Client: The target is a phage tail terminator family protein from Thermobacillus, possibly just one domain of it: MSEPQNVSINDVRQAVHAALAECFPDVPVLDGEPPEETSPPYFVVQLLESGHVQELGRRYQRQYPFSIQYVDPDAGNEDRYDMADHLSDVLQWIEAAGRPVRGTGMKFRIENQILHFSVEYRIRVWKPVQPDPAMQTLDLKEGVK

The starting design is a 63-residue minibinder: QETYTFEDLAAAKAVLNALDPDGADGDPEAFIRARREYMRMLRVFKAQNRGSLREFRRYLRAQ

A model of the two together, with the target as the first chain:
């Protein structure tokens, strides 16, 4: 089983969006910057600084951290805690490019009536890839908006 | 449009809780499908105003 190294950053990003949209179809999922007229509730998904880490030998791990904001000023904090529990269940496993990918490093905080939820997805690369994604600033992947 | 009771939600939650996607014989795809169904049922339940999630959590603790 040596073939599937082909879960890209966009595959993971799309999987996060899809998981939220499937599980919360009444809550729009925005990619970064919300339009000015967006009415709550909504999610804002942002890909944070990605990593590319050499493990042992020629095995590499790509690290894709995400921030999910749940914006609903009319909700109470009990509702936000309930959402954090739901997000943990939803994002524990997502399906990227037809493959299950596990979420790790989950944590949340509530600040200014916004739930900020963090999760990281780690992708193993079976063979070394030229390190041009890790050696270069990836324009599209660095500032998902 | 379907309607759901606390018992319906609890049964779906039980299916989800019985799965251990991180276990040695875990099936993450089955977990994803069960979660998708449970969350769909929750959405329908909330839209129908048939009780709060707080009351549902209390129901689960009493089981």
């Amino acid at each position: 089983m040596s073939e599937p190294q082909n879960v890209s950053i966009n595959d993971v990003r799309q999987a996060v969006h899809a998981a939220l949209a499937e599980c919360f179809p009444d809550v729009p999922v925005l990619d970064g910057e919300p339009p000015e007229e967006t009415s709550p509730p909504y999610f804002v998904v942002q890909l944070l600084e990605s990593g590319h880490v050499q493990e042992l030998g020629r095995r590499y791990q790509r690290q894709y951290p995400f921030s999910i904001q749940y914006v609903d000023p009319d909700a109470g904090n009990e509702d936000r805690y309930d959402m954090a529990d739901h997000l943990s269940d939803v994002l524990q496993w997502i399906e990227a490019a037809g493959r299950p990918v596990r979420g790790t490093g989950m944590k949340f905080r509530i600040e200014n009536q916004i739930l900020h939820f963090s999760v990281e997805y780690r992708i193993r690369v079976w063979k070394p890839v030229q390190p041009d994604p890790a050696m270069q600033t990836l324009d599209l992947k660095e500032g998902v908006k | 449009q379907e309607t759901y009771t606390f018992e319906d939600l609890a049964a779906a939650k039980a299916v989800l809780n019985a799965l251990d996607p991180d276990g040695a014989d875990g099936d993450p795809e089955a977990f994803i499908r069960a979660r998708r169904e449970y969350m769909r049922m929750l959405r329908v339940f909330k839209a129908q105003n048939r009780g709060s999630l707080r009351e549902f959590r209390r129901y689960l603790r009493a089981q």

What is the site like?

Consultant: It spans target helices carrying Glu22, Asp82, His86 and Asp89, strands carrying Trp93 and Arg102, and loops including Phe24 to Val27, so it mixes charged and nonpolar surface. All structures here are models, and every effect on binding is a prediction drawn from them. Each step changes the template, the best design so far.

Client: What does R54E do?

Consultant: Binder Arg54, in the second helix, has no assignable contacts, because the starting design has no reliable placement on the target. Computed binding stays level. The placement remains uncertain, and the template is unchanged.

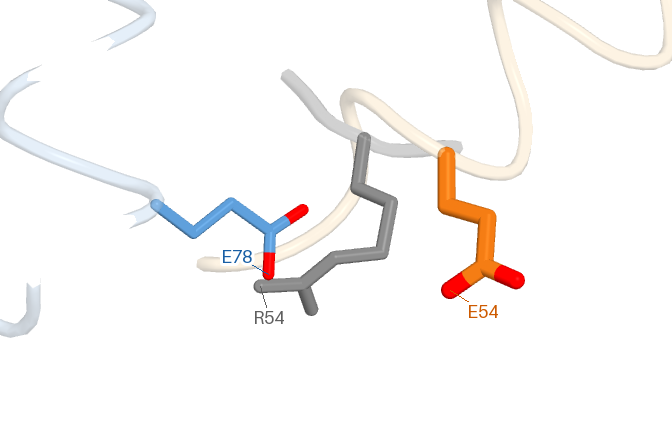
R54E near target Glu78, with the old side chain gray, the new one orange and target residues blue. In every panel, a dashed line is a polar contact in that particular model; the description keeps to bonds found in a majority of the models.

Client: And D22R?

Consultant: Binder Asp22 lies in a loop, also without known partners. This charge reversal ranks about the same, still has no dependable pose, and is dropped.

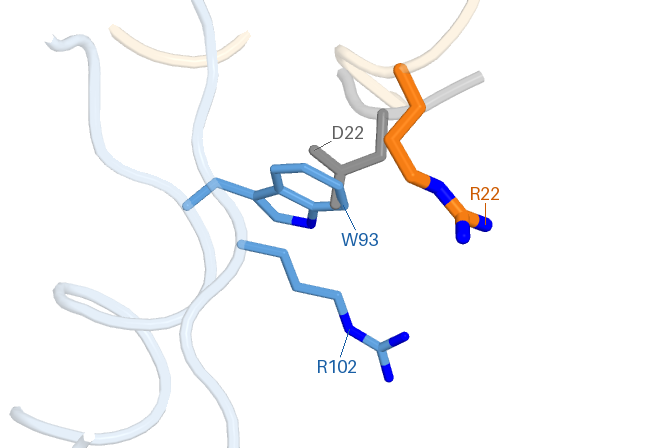
D22R with target Trp93 and Arg102.

Client: What about E29N?

Consultant: Binder Glu29, in the second helix, likewise has no defined contacts. Removing its charge is predicted to be harmless, but the binder still doesn't settle, so the template stays.

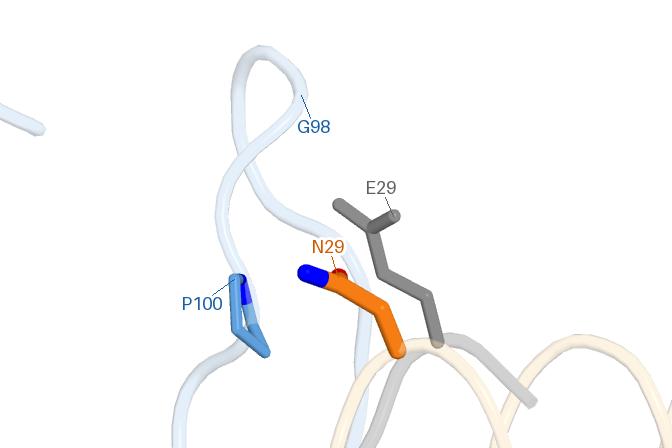
E29N with target Gly98 and Pro100.

Client: How does R35N fare?

Consultant: Binder Arg35 is further along that helix, with no established partner. Computed binding goes up, and this becomes the template. A definite pose emerges, with Asn35 hydrogen bonding to the backbone of target Asp89 and resting against Asp89 and Val90. A short amide probably fits where a long arginine cannot.

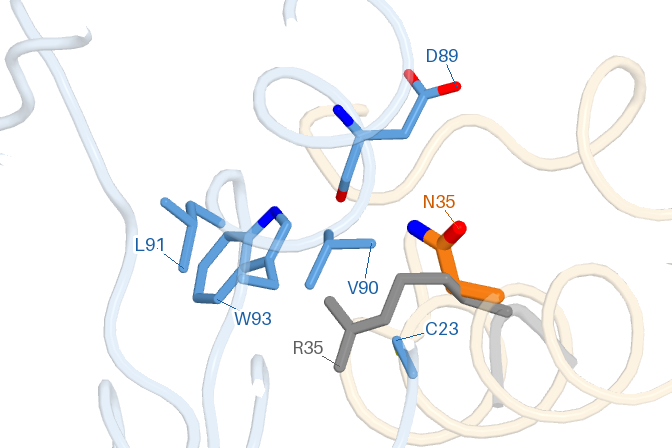
R35N with target Asp89, Val90 and Trp93.

Client: What happens with D22L+F31M?

Consultant: In the template, binder Asp22 hydrogen bonds to target Gln92 and Trp93 and forms a salt bridge with Arg102. Binder Phe31, in the second helix, lies against Gln92 and Trp93. The pair is strongly disfavored by the calculation and discarded. The pose becomes unreliable, and this step cannot separate losing the acid from losing the ring.

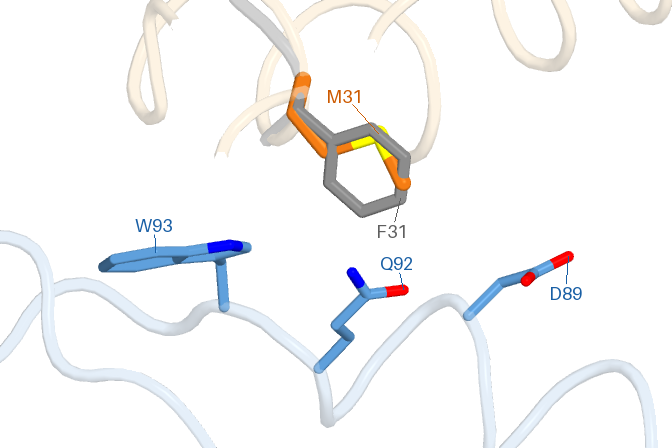
F31M with target Asp89, Gln92 and Trp93.

Client: And I32D?

Consultant: Binder Ile32, in the same helix, nestles against target Trp93 and Ile94. The variant scores far below the template and is set aside. No clear pose survives, probably because a charged group is costly to bury against nonpolar side chains.

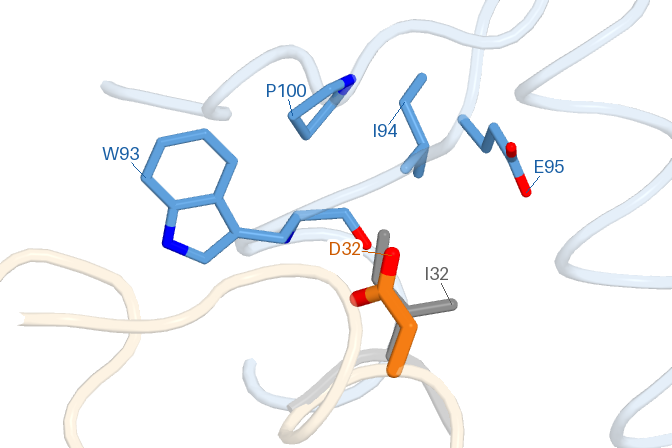
I32D with target Trp93, Ile94, Glu95 and Pro100.

Client: What does D22K do?

Consultant: It replaces the acid that pairs with target Arg102. Computed binding goes down sharply, so Asp22 stays. The pose is lost, plausibly because lysine sets one positive charge against another. D22R presumably made no difference because that template had no settled interface to lose.

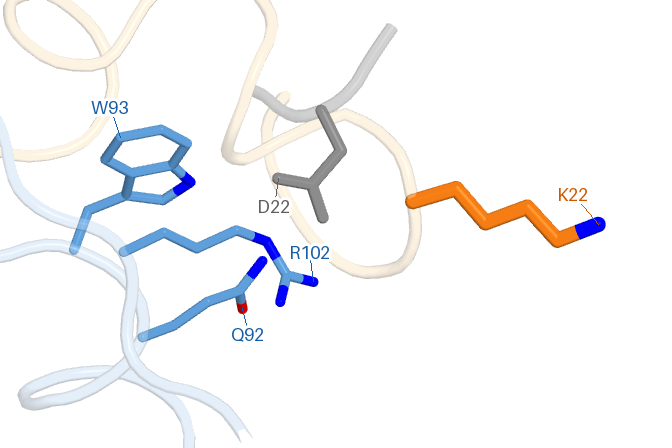
D22K with target Gln92, Trp93 and Arg102.

Client: How about I32Q?

Consultant: This again replaces the isoleucine touching target Trp93 and Ile94. It ranks much worse and is dropped. Neutral glutamine also leaves the placement uncertain, suggesting that the position needs a nonpolar side chain, and that avoiding charge is insufficient.

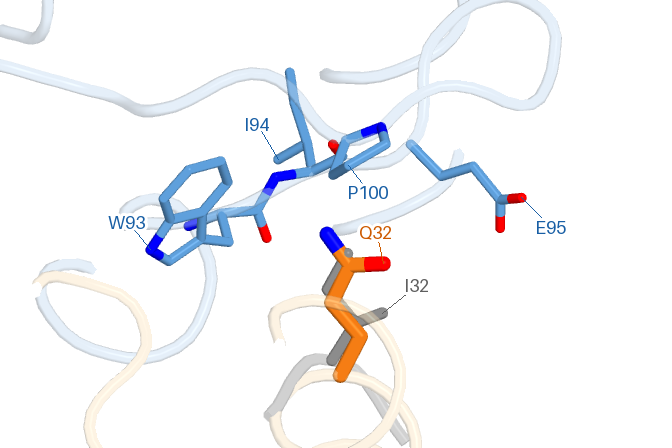
I32Q with target Trp93, Ile94, Glu95 and Pro100.

Client: What about R43E+R57G?

Consultant: Both are in the binder's second helix. Arg43 leans on target Pro25, while Arg57 forms salt bridges with target Glu78 and Asp82. Together the changes are predicted to be very harmful, and neither is kept. The pose dissolves. Lost salt bridges, added negative charge or a helix loosened by glycine could each contribute.

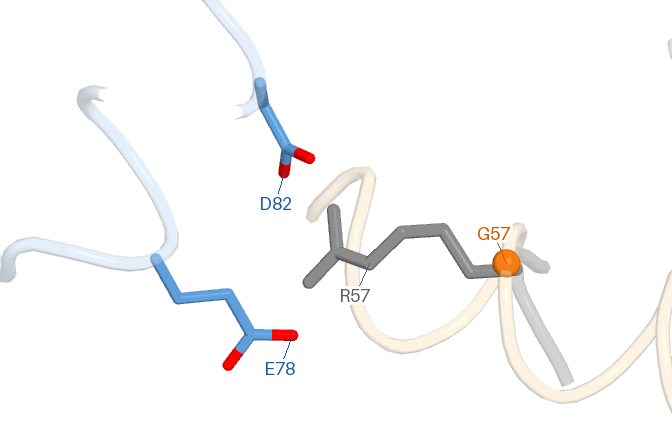
R57G with target Glu78 and Asp82.

Client: And D22L by itself?

Consultant: It removes the aspartate linked to target Gln92, Trp93 and Arg102. It scores far below the template, which stands. Again no reliable pose remains, probably because leucine offers neither hydrogen bonds nor charge. D22L is thus enough to account for the drop with D22L+F31M, leaving the effect of F31M unknown.

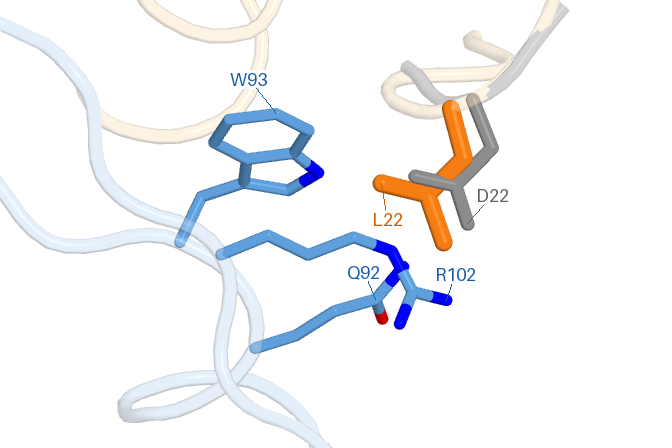
D22L with target Gln92, Trp93 and Arg102.

Client: What does R43W do?

Consultant: It swaps the arginine resting on target Pro25 for a large aromatic residue. The change is strongly favored by the calculation and carried forward. Trp43 packs against target Phe24, Val27 and Met83 and hydrogen bonds to Asp26. Its indole likely suits this patch by combining a broad nonpolar face with a hydrogen bond donor.

The pose also shifts. Binder Ile32 gains target Pro100, binder Arg36 meets target Ala19, and binder Glu29 comes near the like charge of target Glu95. Binder Lys13 loses its salt bridge to Asp89, and Asp22 its hydrogen bonds to Gln92 and Trp93.

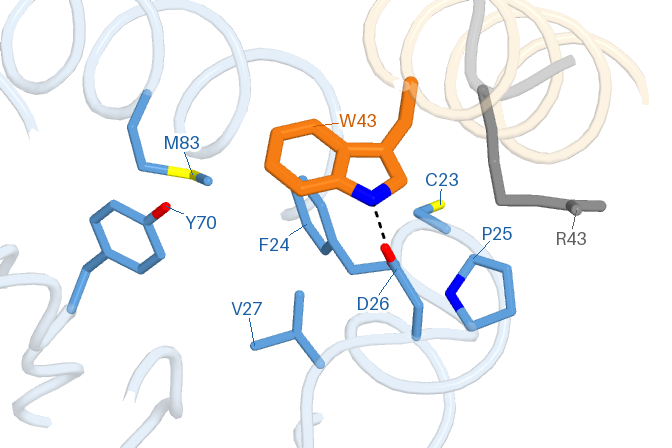
R43W with target Phe24, Pro25, Asp26, Val27 and Met83.

Client: How does D22E+I32A fare?

Consultant: Binder Asp22 still pairs with target Arg102, and Ile32 now touches target Trp93, Ile94 and Pro100. Computed binding goes down steeply, so both changes are discarded. There is no trustworthy pose. Alanine may leave a gap, or glutamate may be too long, but neither is tested alone.

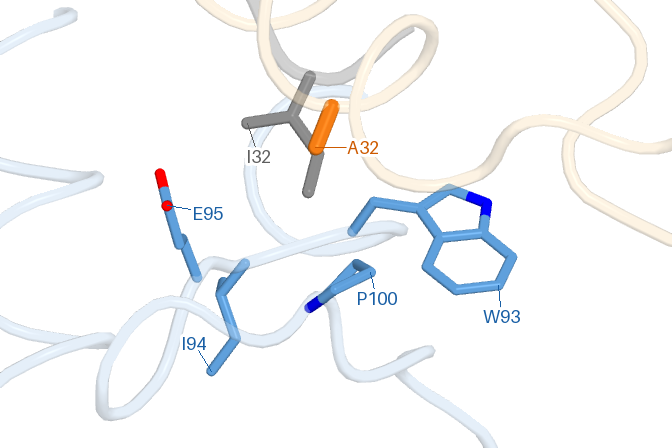
I32A with target Trp93, Ile94, Glu95 and Pro100.

Client: And E29L+A47Q?

Consultant: Binder Glu29 lies against target Pro100, close to Glu95. Binder Ala47, later in that helix, has no consistent contact. The pair ranks better and becomes the template. Leu29 packs against Glu95 and Pro100, while Gln47 only grazes target Asp26. Trading repulsion for nonpolar contact at 29 is a plausible reason, though neither change is isolated.

Elsewhere, binder Lys46 gains a hydrogen bond to target His86, binder Met39 loses touch with target Cys23, and binder Arg54 loses a salt bridge to target Glu78.

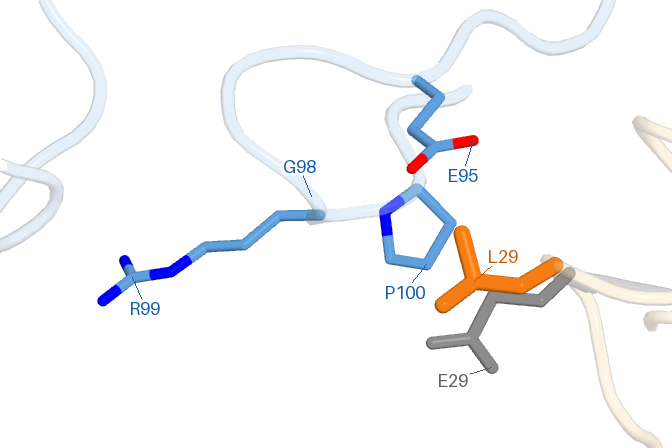
E29L with target Glu95, Gly98, Arg99 and Pro100.

Client: What about F31Y+L53S?

Consultant: Binder Phe31 sits against target Trp93, and Leu53, in the second helix, has no lasting target contact. The variant scores level with the template and is not adopted. Tyr31 keeps the Trp93 contact, suggesting that either ring serves, and Ser53 stays clear of the target. The Lys46 hydrogen bond to His86 disappears without evident cost.

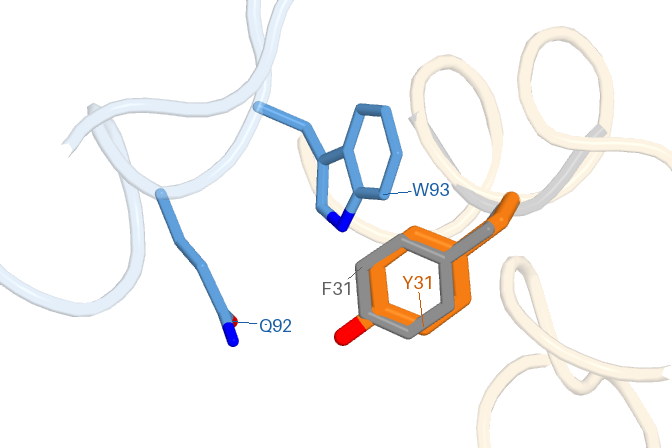
F31Y with target Gln92 and Trp93.

Client: What does N35F do?

Consultant: It replaces the asparagine bonded to the backbone of target Asp89. This is predicted to be very harmful, so Asn35 stays. Phe35 touches Asp89 but cannot make that hydrogen bond. Binder Pro21 and Pro28 lose target Trp93, and Asp22 loses Arg102, although binder Arg33 gains a salt bridge to target Glu95. Like the original arginine, phenylalanine is probably too bulky here.

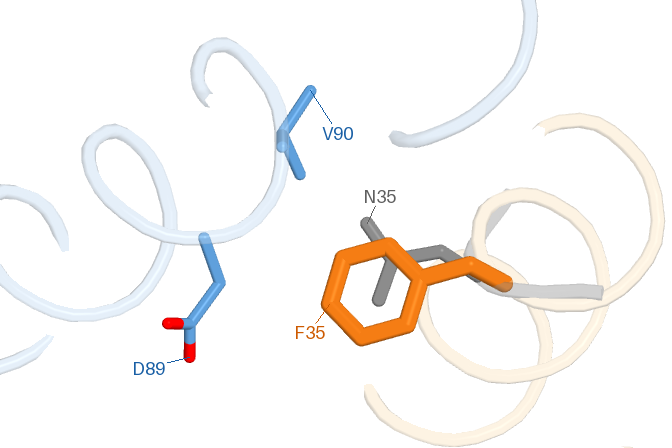
N35F with target Asp89 and Val90.

Client: And L53S alone?

Consultant: Binder Leu53 makes no regular contact with the target. Computed binding is about the same, and the template stays. Serine finds no partner either, which likely explains the indifference.

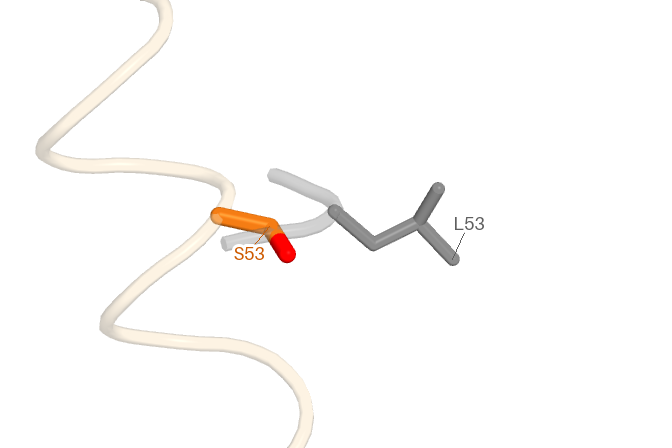
L53S, with no target residue close enough to draw.

Client: Which design is best overall?

Consultant: It carries E29L+R35N+R43W+A47Q, ranks far better than the start and has a confidently predicted interface. Its sequence is: QETYTFEDLAAAKAVLNALDPDGADGDPLAFIRANREYMRMLWVFKQQNRGSLREFRRYLRAQ

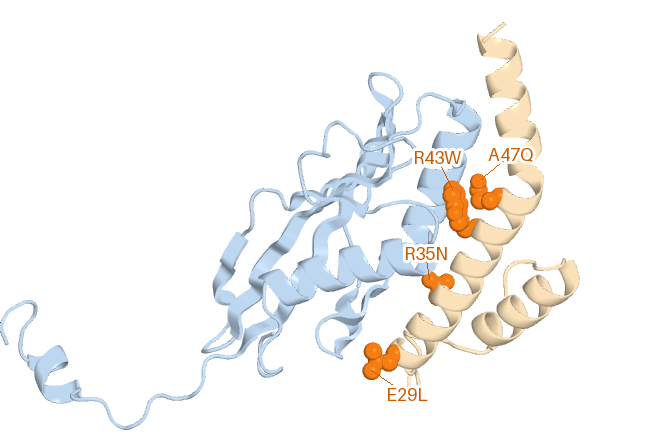
The final complex, with the target pale blue, the binder pale orange and side chains that differ from the start as orange spheres.

Client: What does this target want from a binder?

Consultant: The predictions favor a long helix with a short polar asparagine at binder position 35, bonding to the target's Asp89 backbone, and tryptophan at 43, against target Phe24, Val27 and Met83. Around target Trp93 and Pro100, they favor isoleucine at 32 and, less certainly, leucine at 29, with phenylalanine or tyrosine at 31. In the binder's loop, they favor aspartate at 22, facing target Arg102.

The model also pairs binder Arg36 with target Glu22, and binder Lys46, Arg50, Arg54 and Arg58 with the acidic group of target Asp82, Asp79, Asp72 and Asp74, though their separate contributions to this interface are untested. Position 53 appears tolerant. The calculation disfavors bulk at 35, polar side chains at 32, and leucine or lysine in place of the acid at 22.